The target was holo-[acyl-carrier-protein] synthase from Bacillota.

Target sequence: MRGIGVDIVDLDRLDIDNLHFVERILTVEEYQIFRMIHTQQRKLEFLGGRFAGKEAYLKAHHTGLGGIDFHDIQILNDETGCPYLNDKKAHISISHEKKYAIAFVVLEE

Starting nanobody, numbered sequentially: QLQLVESGGGLVQAGGSMRLSCAASRNVYFMTVGWHRQAPGKQRELVAKILGSGTKYADSVKGRFTISRDNTKNTVYLQMNSLKVEDTAVYYCAAYDFDEGKTYWGQGTQVTVSS

Computed backbone of the complex, before any changes:
């Protein structure tokens, strides 16, 4: 039961001023971090990275509807900047370039 | 830009206690702040980290060490109890600033546990 998932998000599709949209993606804890980001570009990168990361996580599981939603998935950064999931058997990497965020998730056995 | 300054290290006998401080130049509440240590000839390892109210510890220190913070002083603490000789190391404070996309490290404080 190993899985991998990847997702890429066009940051231009994201509406960081739409609270309803943002709250659909971010957990409460992620939102508190999001609120402290000053620049619009960094806000887009944060939101896009989480969106891509949670999509990649779902793809890696091959789970259908009714299994896991975005609020069950939490992605934080450790003190060295590495992202991590609230699932200890999952590993994640997130990268972004101006208009895009990409995330890669690997599930260990 | 963020500056981190560790203090509180020194010499202590095994079984003793010591508290380290990591003073930050600005508010770090929404940053993950961690203590790492490096013993001579060993790789640097995570000891404990804190983000908001959440904490996590290395297995080797669980039940002996407690990470905490005082947000009014922008300071993160590591309370170290029941110290062992193997806890001897330089202890480093680190924080990741999401806004800048950068990790900041302090210069370290030496902890020496004598038998």
């Amino acid at each position: 039961m190993r899985g991998i998932g990847v997702d890429i998000v066009d940051l231009d599709r994201l509406d960081i001023d739409n609270l309803h949209f943002v709250e659909r993606i971010l957990t409460v804890e992620e939102y508190q971090i999001f609120r402290m980001i000053h620049t619009q570009q960094r806000k887009l990168e944060f939101l896009g990275g989480r969106f891509a990361g949670k999509e990649a996580y779902l793809k890696a599981h091959h789970t259908g509807l009714g299994g896991i939603d975005f609020h069950d998935i939490q992605i934080l950064n450790d003190e060295t900047g590495c992202p991590y999931l609230n699932d200890k058997k999952a590993h994640i990497s997130i990268s972004h370039e101006k208009k895009y965020a990409i995330a890669f998730v690997v599930l260990e056995e | 830009q963020l500056q981190l300054v560790e203090s509180g290290g020194g010499l202590v006998q095994a079984g003793g206690s010591m508290r380290l401080s990591c003073a930050a130049s600005r508010n770090v509440y929404f940053m993950t702040v961690g203590w790492h240590r490096q013993a001579p000839g060993k790789q640097r390892e995570l000891v404990a980290k804190i983000l908001g109210s959440g904490t996590k510890y290395a297995d080797s220190v669980k039940g002996r060490f407690t990470i905490s913070r005082d947000n009014t002083k922008n300071t993160v603490y590591l309370q170290m109890n029941s110290l062992k000789v193997e806890d001897t190391a330089v202890y480093y404070c680190a924080a990741y600033d999401f806004d800048e996309g950068k990790t900041y490290w302090g210069q370290g404080t030496q902890v020496t546990v004598s038998s």

All structures and binding effects described here were computed rather than measured.

## Trial 1: D99I

D99I, in CDR3, gave a predicted worse binder. The parent's Asp99 lay against the target's loop residues Ile37 and His38, hydrogen bonding to His38's side chain and backbone, while its own backbone bonded to target Arg42. The variant could not be placed reliably, perhaps because isoleucine's side chain cannot hydrogen bond. The starting design remained the parent.

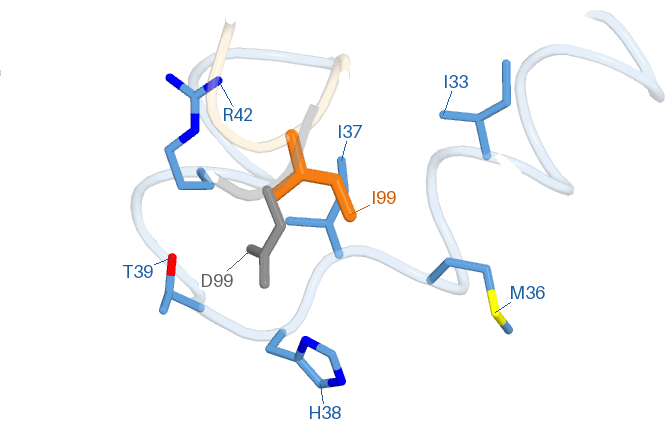
D99I overlaid on the parent's pose near target Ile37, His38 and Arg42, with the old side chain gray, the new one orange and target residues blue. In every panel, a dashed line is a polar contact in that particular model; some don't hold up in repeat predictions, and the text doesn't count them.

## Trial 2: A94K

Let's talk about A94K. It was predicted to hurt binding and was dropped. The binder's Ala94, at the base of CDR3, touched target Glu79. Lysine offered a complementary charge, but no convincing complex emerged, so I suspect there was too little room for it.

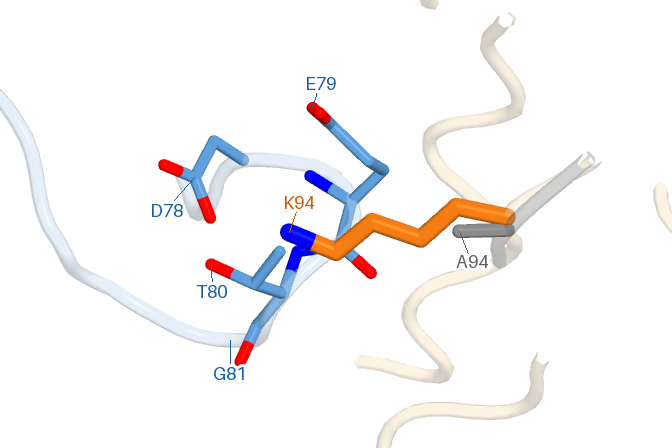
A94K overlaid on the parent's pose near target Asp78, Glu79 and Thr80.

## Trial 3: D99L

With D99L, predicted affinity went down, and the binder kept Asp99. The variant had no dependable pose. Leucine branches like aspartate but, like isoleucine, offers target His38 no polar group, which suggested that shape alone was insufficient here.

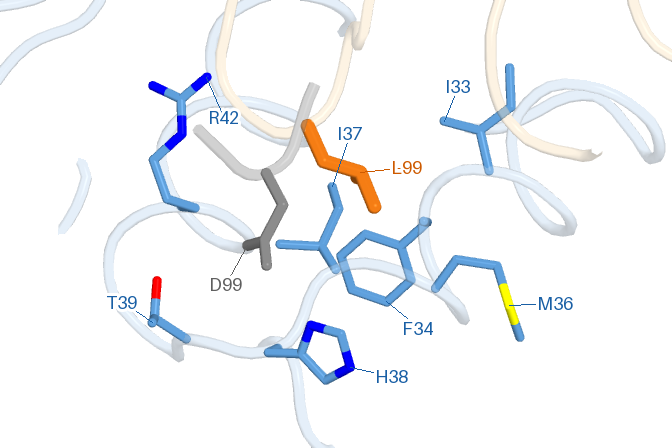
D99L overlaid on the parent's pose near target Ile37, His38 and Arg42.

## Trial 4: Y96R

A quick look at Y96R: it seemed to hurt modelled binding and was not kept. The parent's Tyr96, in CDR3, rested across target Asn77, Glu79, Thr80 and Gly81, with a main-chain hydrogen bond to Glu79's backbone. The variant's placement was uncertain. A flexible cation probably replaced the broad ring poorly, even beside an acidic residue.

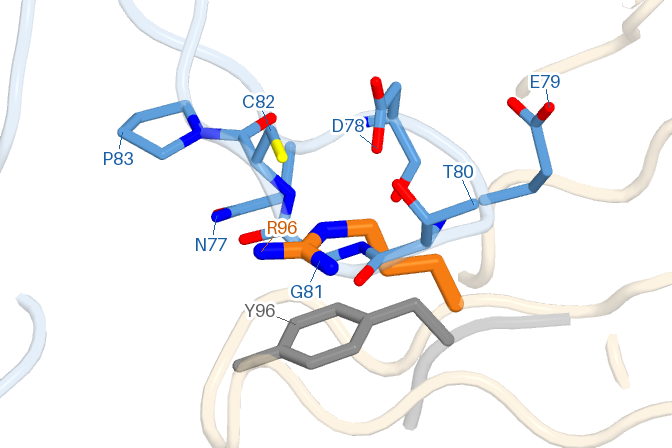
Y96R overlaid on the parent's pose near target Asn77 through Pro83.

## Trial 5: A95G

A95G was computed to be a worse binder and was discarded. Ala95 in CDR3 only grazed target Glu79, and the variant gave no trustworthy pose, so contacts did not explain the loss. Glycine may have loosened the base of the binder's loop.

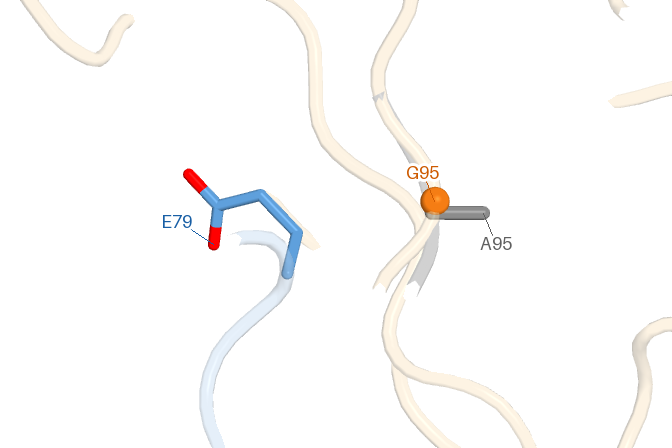
A95G overlaid on the parent's pose near target Glu79.

## Trial 6: T103H

Consider T103H. It weakened predicted binding, and the parent stood. Thr103 in CDR3 sat against target Thr80 and hydrogen bonded to its backbone. With histidine the binder could not be positioned confidently; the ring was plausibly too bulky for so close an approach.

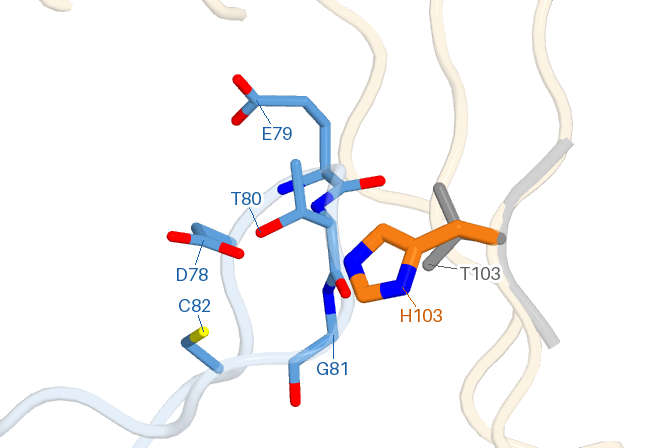
T103H overlaid on the parent's pose near target Glu79, Thr80 and Gly81.

## Trial 7: T103S

With T103S, predicted affinity went up, and this variant became the parent. Where threonine had bonded to the backbone of target Thr80, serine also reached the backbones of Glu79 and Gly81. It still touched Thr80, although the binder's Tyr96 no longer did. Removing the methyl probably let the hydroxyl settle closer into this target loop, consistent with the result for the larger histidine.

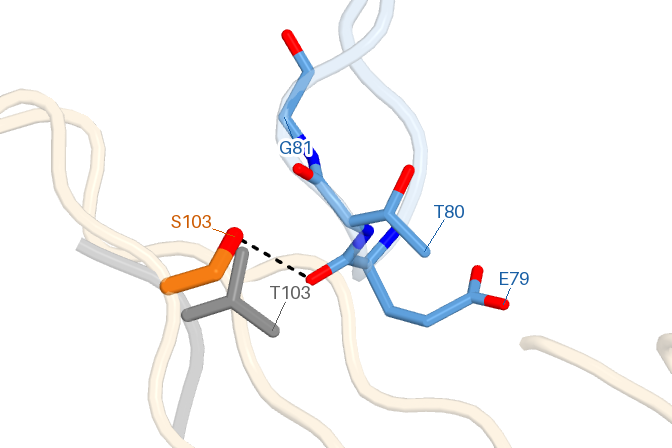
T103S with target Glu79, Thr80 and Gly81.

## Trial 8: D99I

Briefly, D99I on the Ser103 parent: it seemed to hurt predicted binding badly and was rejected. Again the binder gave up the aspartate that bonded to target His38, and again no reliable pose resulted. Ser103 apparently could not compensate.

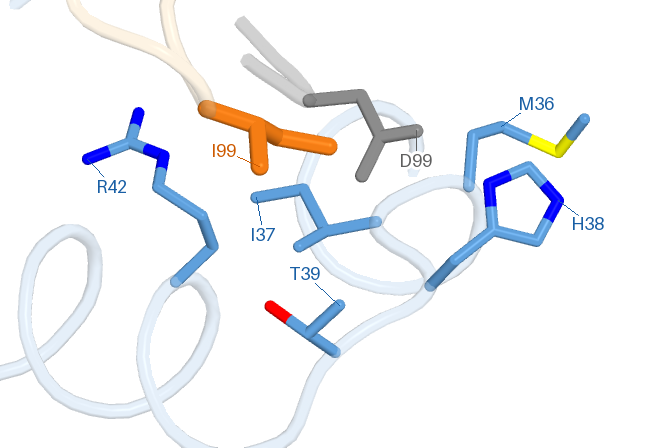
D99I overlaid on the parent's pose near target Ile37, His38 and Arg42.

## Trial 9: Y96T

Y96T gave a far worse binder by prediction and was set aside. The parent's Tyr96 covered target Asn77, Glu79 and Gly81, whereas the variant had no well-defined position. Threonine retains the main-chain atoms needed to bond to Glu79, so the missing ring was the likelier cause.

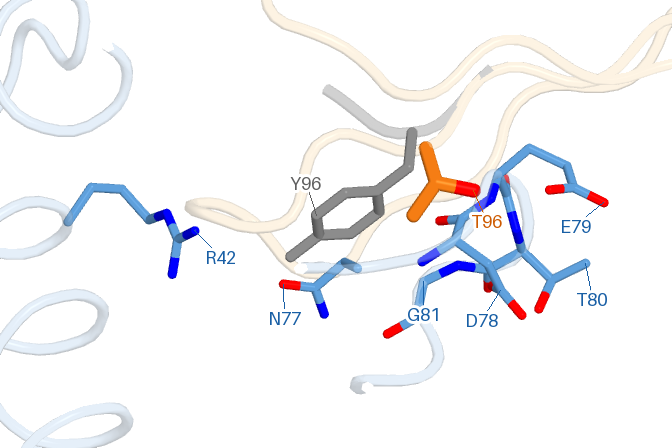
Y96T overlaid on the parent's pose near target Asn77, Glu79 and Gly81.

## Trial 10: F30K

Let's turn to F30K. It was predicted to hurt binding, so Phe30 stayed in CDR1. Both side chains lay against Met36 on a target helix, so no lost contact explained the result. An aromatic face may simply suit methionine better than a flexible, charged chain does.

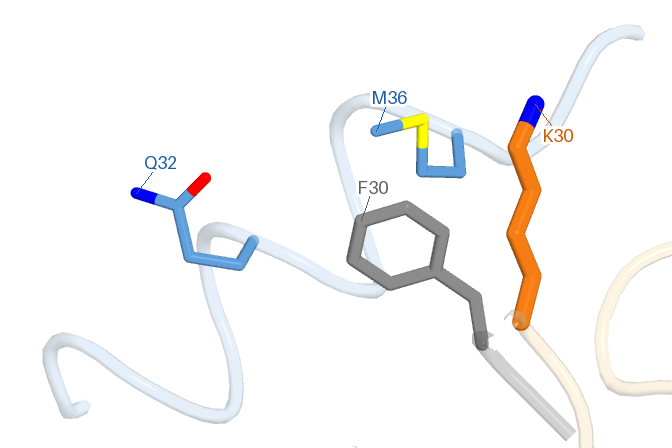
F30K with target Gln32 and Met36.

## Trial 11: Y96E

With Y96E, computed affinity fell steeply, and the parent was retained. No credible pose was found. The change removed the ring lying over target Asn77, Glu79 and Gly81, and may have added repulsion from target Asp78 and Glu79.

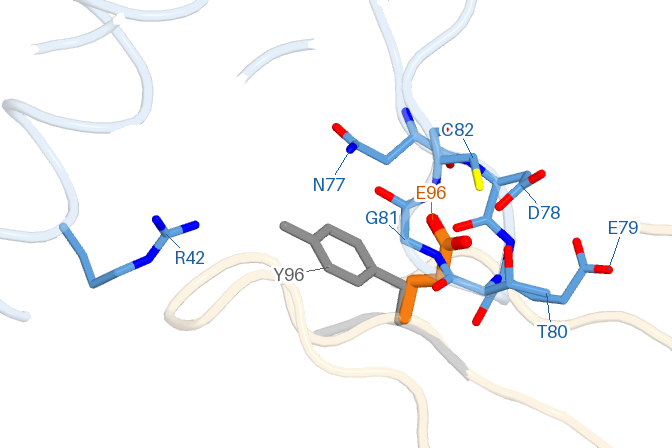
Y96E overlaid on the parent's pose near target Asn77, Asp78 and Glu79.

## Trial 12: T32Y

A quick pass on T32Y: it seemed to damage modelled binding severely and was dropped. Thr32 in CDR1 fitted against target Asn77, Asp78 and Glu79 and hydrogen bonded to the Asn77 backbone. The variant could not be placed with confidence. Tyrosine carries its hydroxyl much farther out, on a ring that probably did not fit.

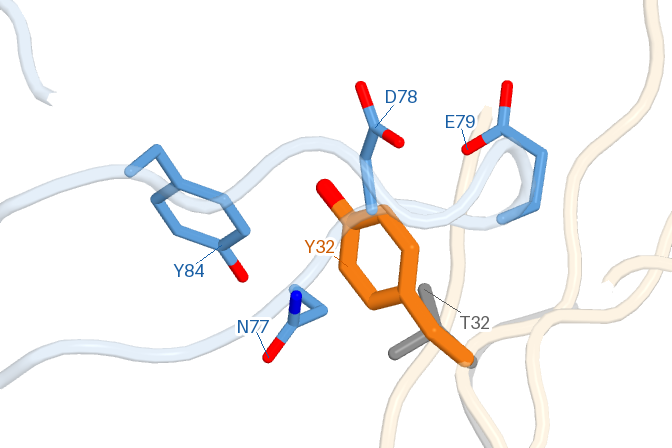
T32Y overlaid on the parent's pose near target Asn77, Asp78, Glu79 and Tyr84.

## Trial 13: F98Y

F98Y was predicted to be a far better binder and became the parent, with Ser103 carried along. Phe98 in CDR3 had nestled against target Ile33, Phe46 and Asn77, its backbone bonded to target Arg42. Tyrosine preserved all of this and added a hydrogen bond to the Asn77 backbone. The gain most likely came from satisfying a polar group at the edge of a hydrophobic patch without sacrificing any packing.

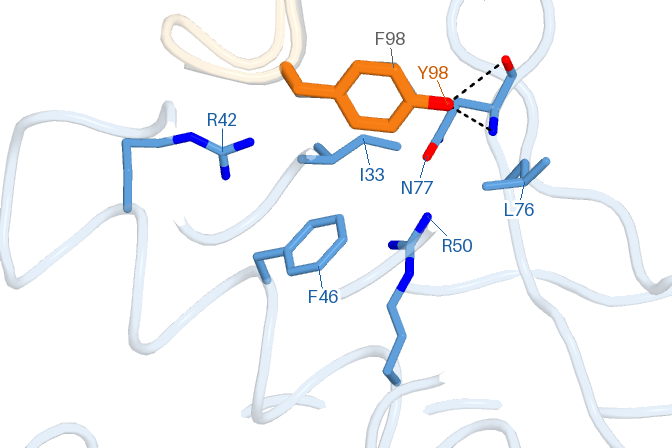
F98Y with target Ile33, Arg42, Phe46 and Asn77.

## Trial 14: G101R

Now take G101R. It hurt predicted binding and was not kept. Gly101 in CDR3 had only brushed target Arg42. Arginine formed a salt bridge with target Glu45 and a hydrogen bond to target His96, but also pressed against the positively charged Arg42. Elsewhere, binder Phe30 gained contact with target Gln32, and binder Ser103 lost its bond to target Gly81. Repulsion and that lost bond may have outweighed the additions.

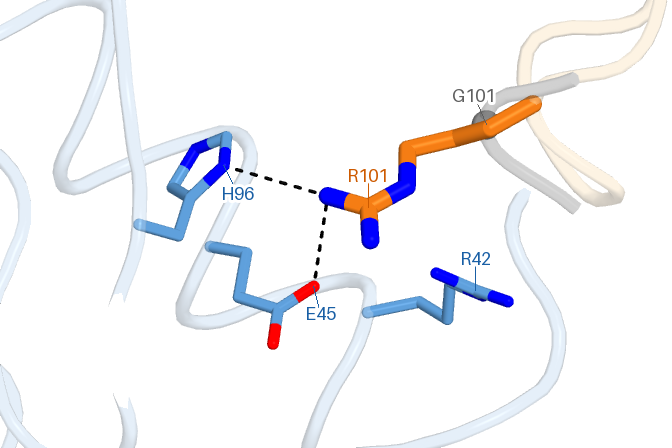
G101R with target Arg42, Glu45 and His96.

## Trial 15: Y96M

With Y96M, predicted affinity dropped sharply, leaving the parent unchanged. The binder's Tyr96 had spanned target Asn77, Glu79 and Gly81, and the variant's pose was unreliable. Taken with arginine, threonine and glutamate, methionine suggested that this surface preferred a flat ring and that hydrophobicity alone would not do.

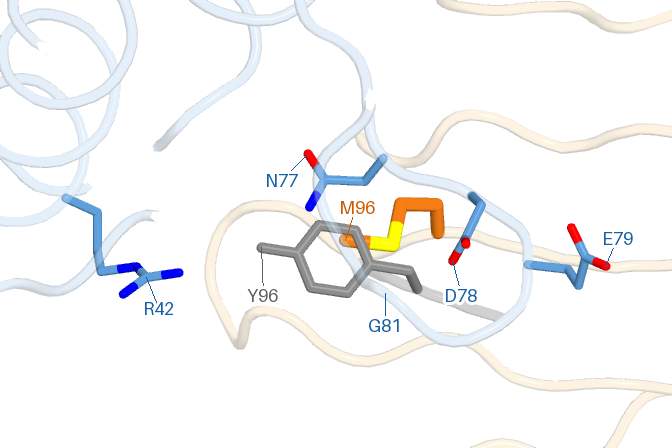
Y96M with target Asn77, Glu79 and Gly81.

## Trial 16: D99N

A quick look at D99N: it seemed about neutral for predicted binding, and the parent kept Asp99. Asparagine held onto the backbone of target His38, still packed against that residue, and preserved the main-chain bond to target Arg42. The bond to the His38 side chain and the contact with target Ile37 disappeared, while binder Phe30 picked up target Gln32. Set beside isoleucine and leucine, this implied that hydrogen bonding mattered more here than charge.

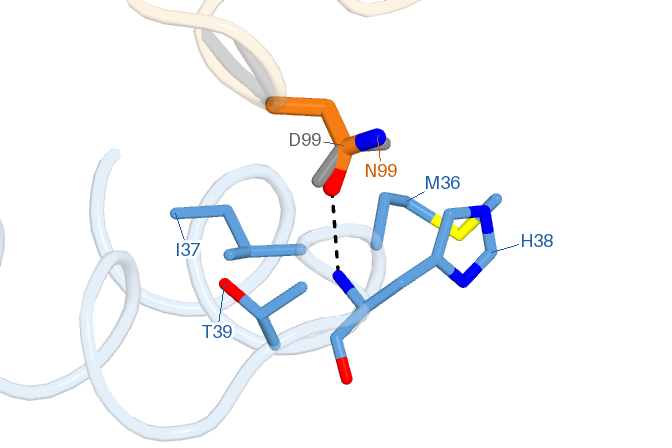
D99N with target Met36, Ile37, His38 and Thr39.

## Trial 17: K49N

K49N gave a predicted better binder and joined Tyr98 and Ser103 in the parent. Lys49 in CDR2 had only skimmed target Asp78, Glu79 and Tyr84, with no salt bridge. The shorter asparagine hydrogen bonded to Glu79. A well-placed neutral amide was apparently worth more than a loosely positioned opposite charge.

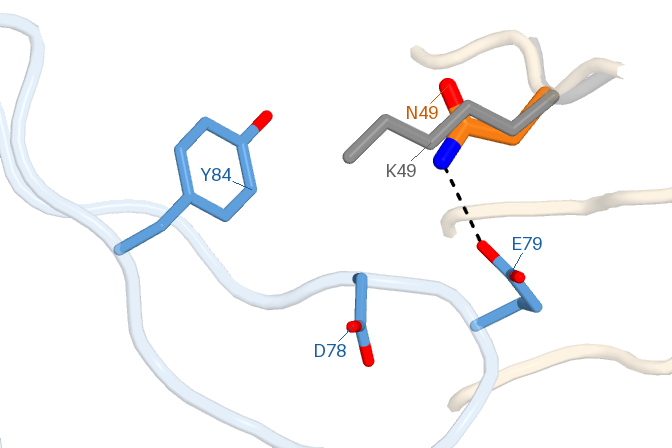
K49N with target Asp78, Glu79 and Tyr84.

## Trial 18: Y96E

Let's talk about Y96E on the Asn49 parent. It was predicted to hurt binding greatly and was rejected. The binder adopted a different pose, in which its Glu96 hydrogen bonded to target His20 instead of covering Asn77, Glu79 and Gly81 as tyrosine had. I read that new bond as a sign that the original arrangement had been lost.

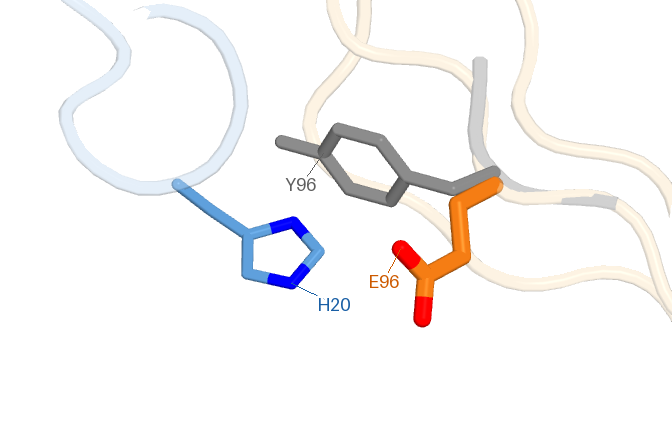
Y96E with target His20, the parent overlaid on the new pose.

## The final design

The best design combined K49N, F98Y and T103S. It was predicted to bind far better than the starting nanobody, with a confidently modelled interface.

Final sequence: QLQLVESGGGLVQAGGSMRLSCAASRNVYFMTVGWHRQAPGKQRELVANILGSGTKYADSVKGRFTISRDNTKNTVYLQMNSLKVEDTAVYYCAAYDYDEGKSYWGQGTQVTVSS

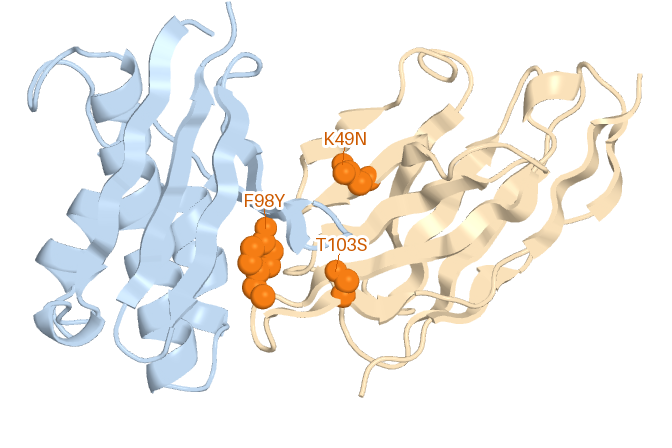
The whole final complex, with the target pale blue, the binder pale orange and the side chains changed from the start as orange spheres.

## What this target wants

The predictions favored a close fit around the target's Asn77 to Gly81 stretch. On the binder, that meant compact hydrogen-bonding side chains (Thr32, Asn49 and Ser103), alanines at 94 and 95, and the ring of Tyr96. Framework residues His36 and Trp105 also met this stretch, and binder Leu51 touched target Leu76, but none of these was varied.

Toward the target's helices and His38 loop, the predictions favored binder Tyr98, which combined aromatic packing with a bond to the target's backbone, Phe30 against target Met36, and aspartate or asparagine at binder position 99.

They disfavored bulk at binder positions 32, 94 and 103, glycine at 95, nonaromatic replacements at 96, aliphatic side chains at 99, lysine at 30, and arginine at 101 beside target Arg42. Every predicted gain came from a modest change that added hydrogen bonding while largely preserving the existing packing.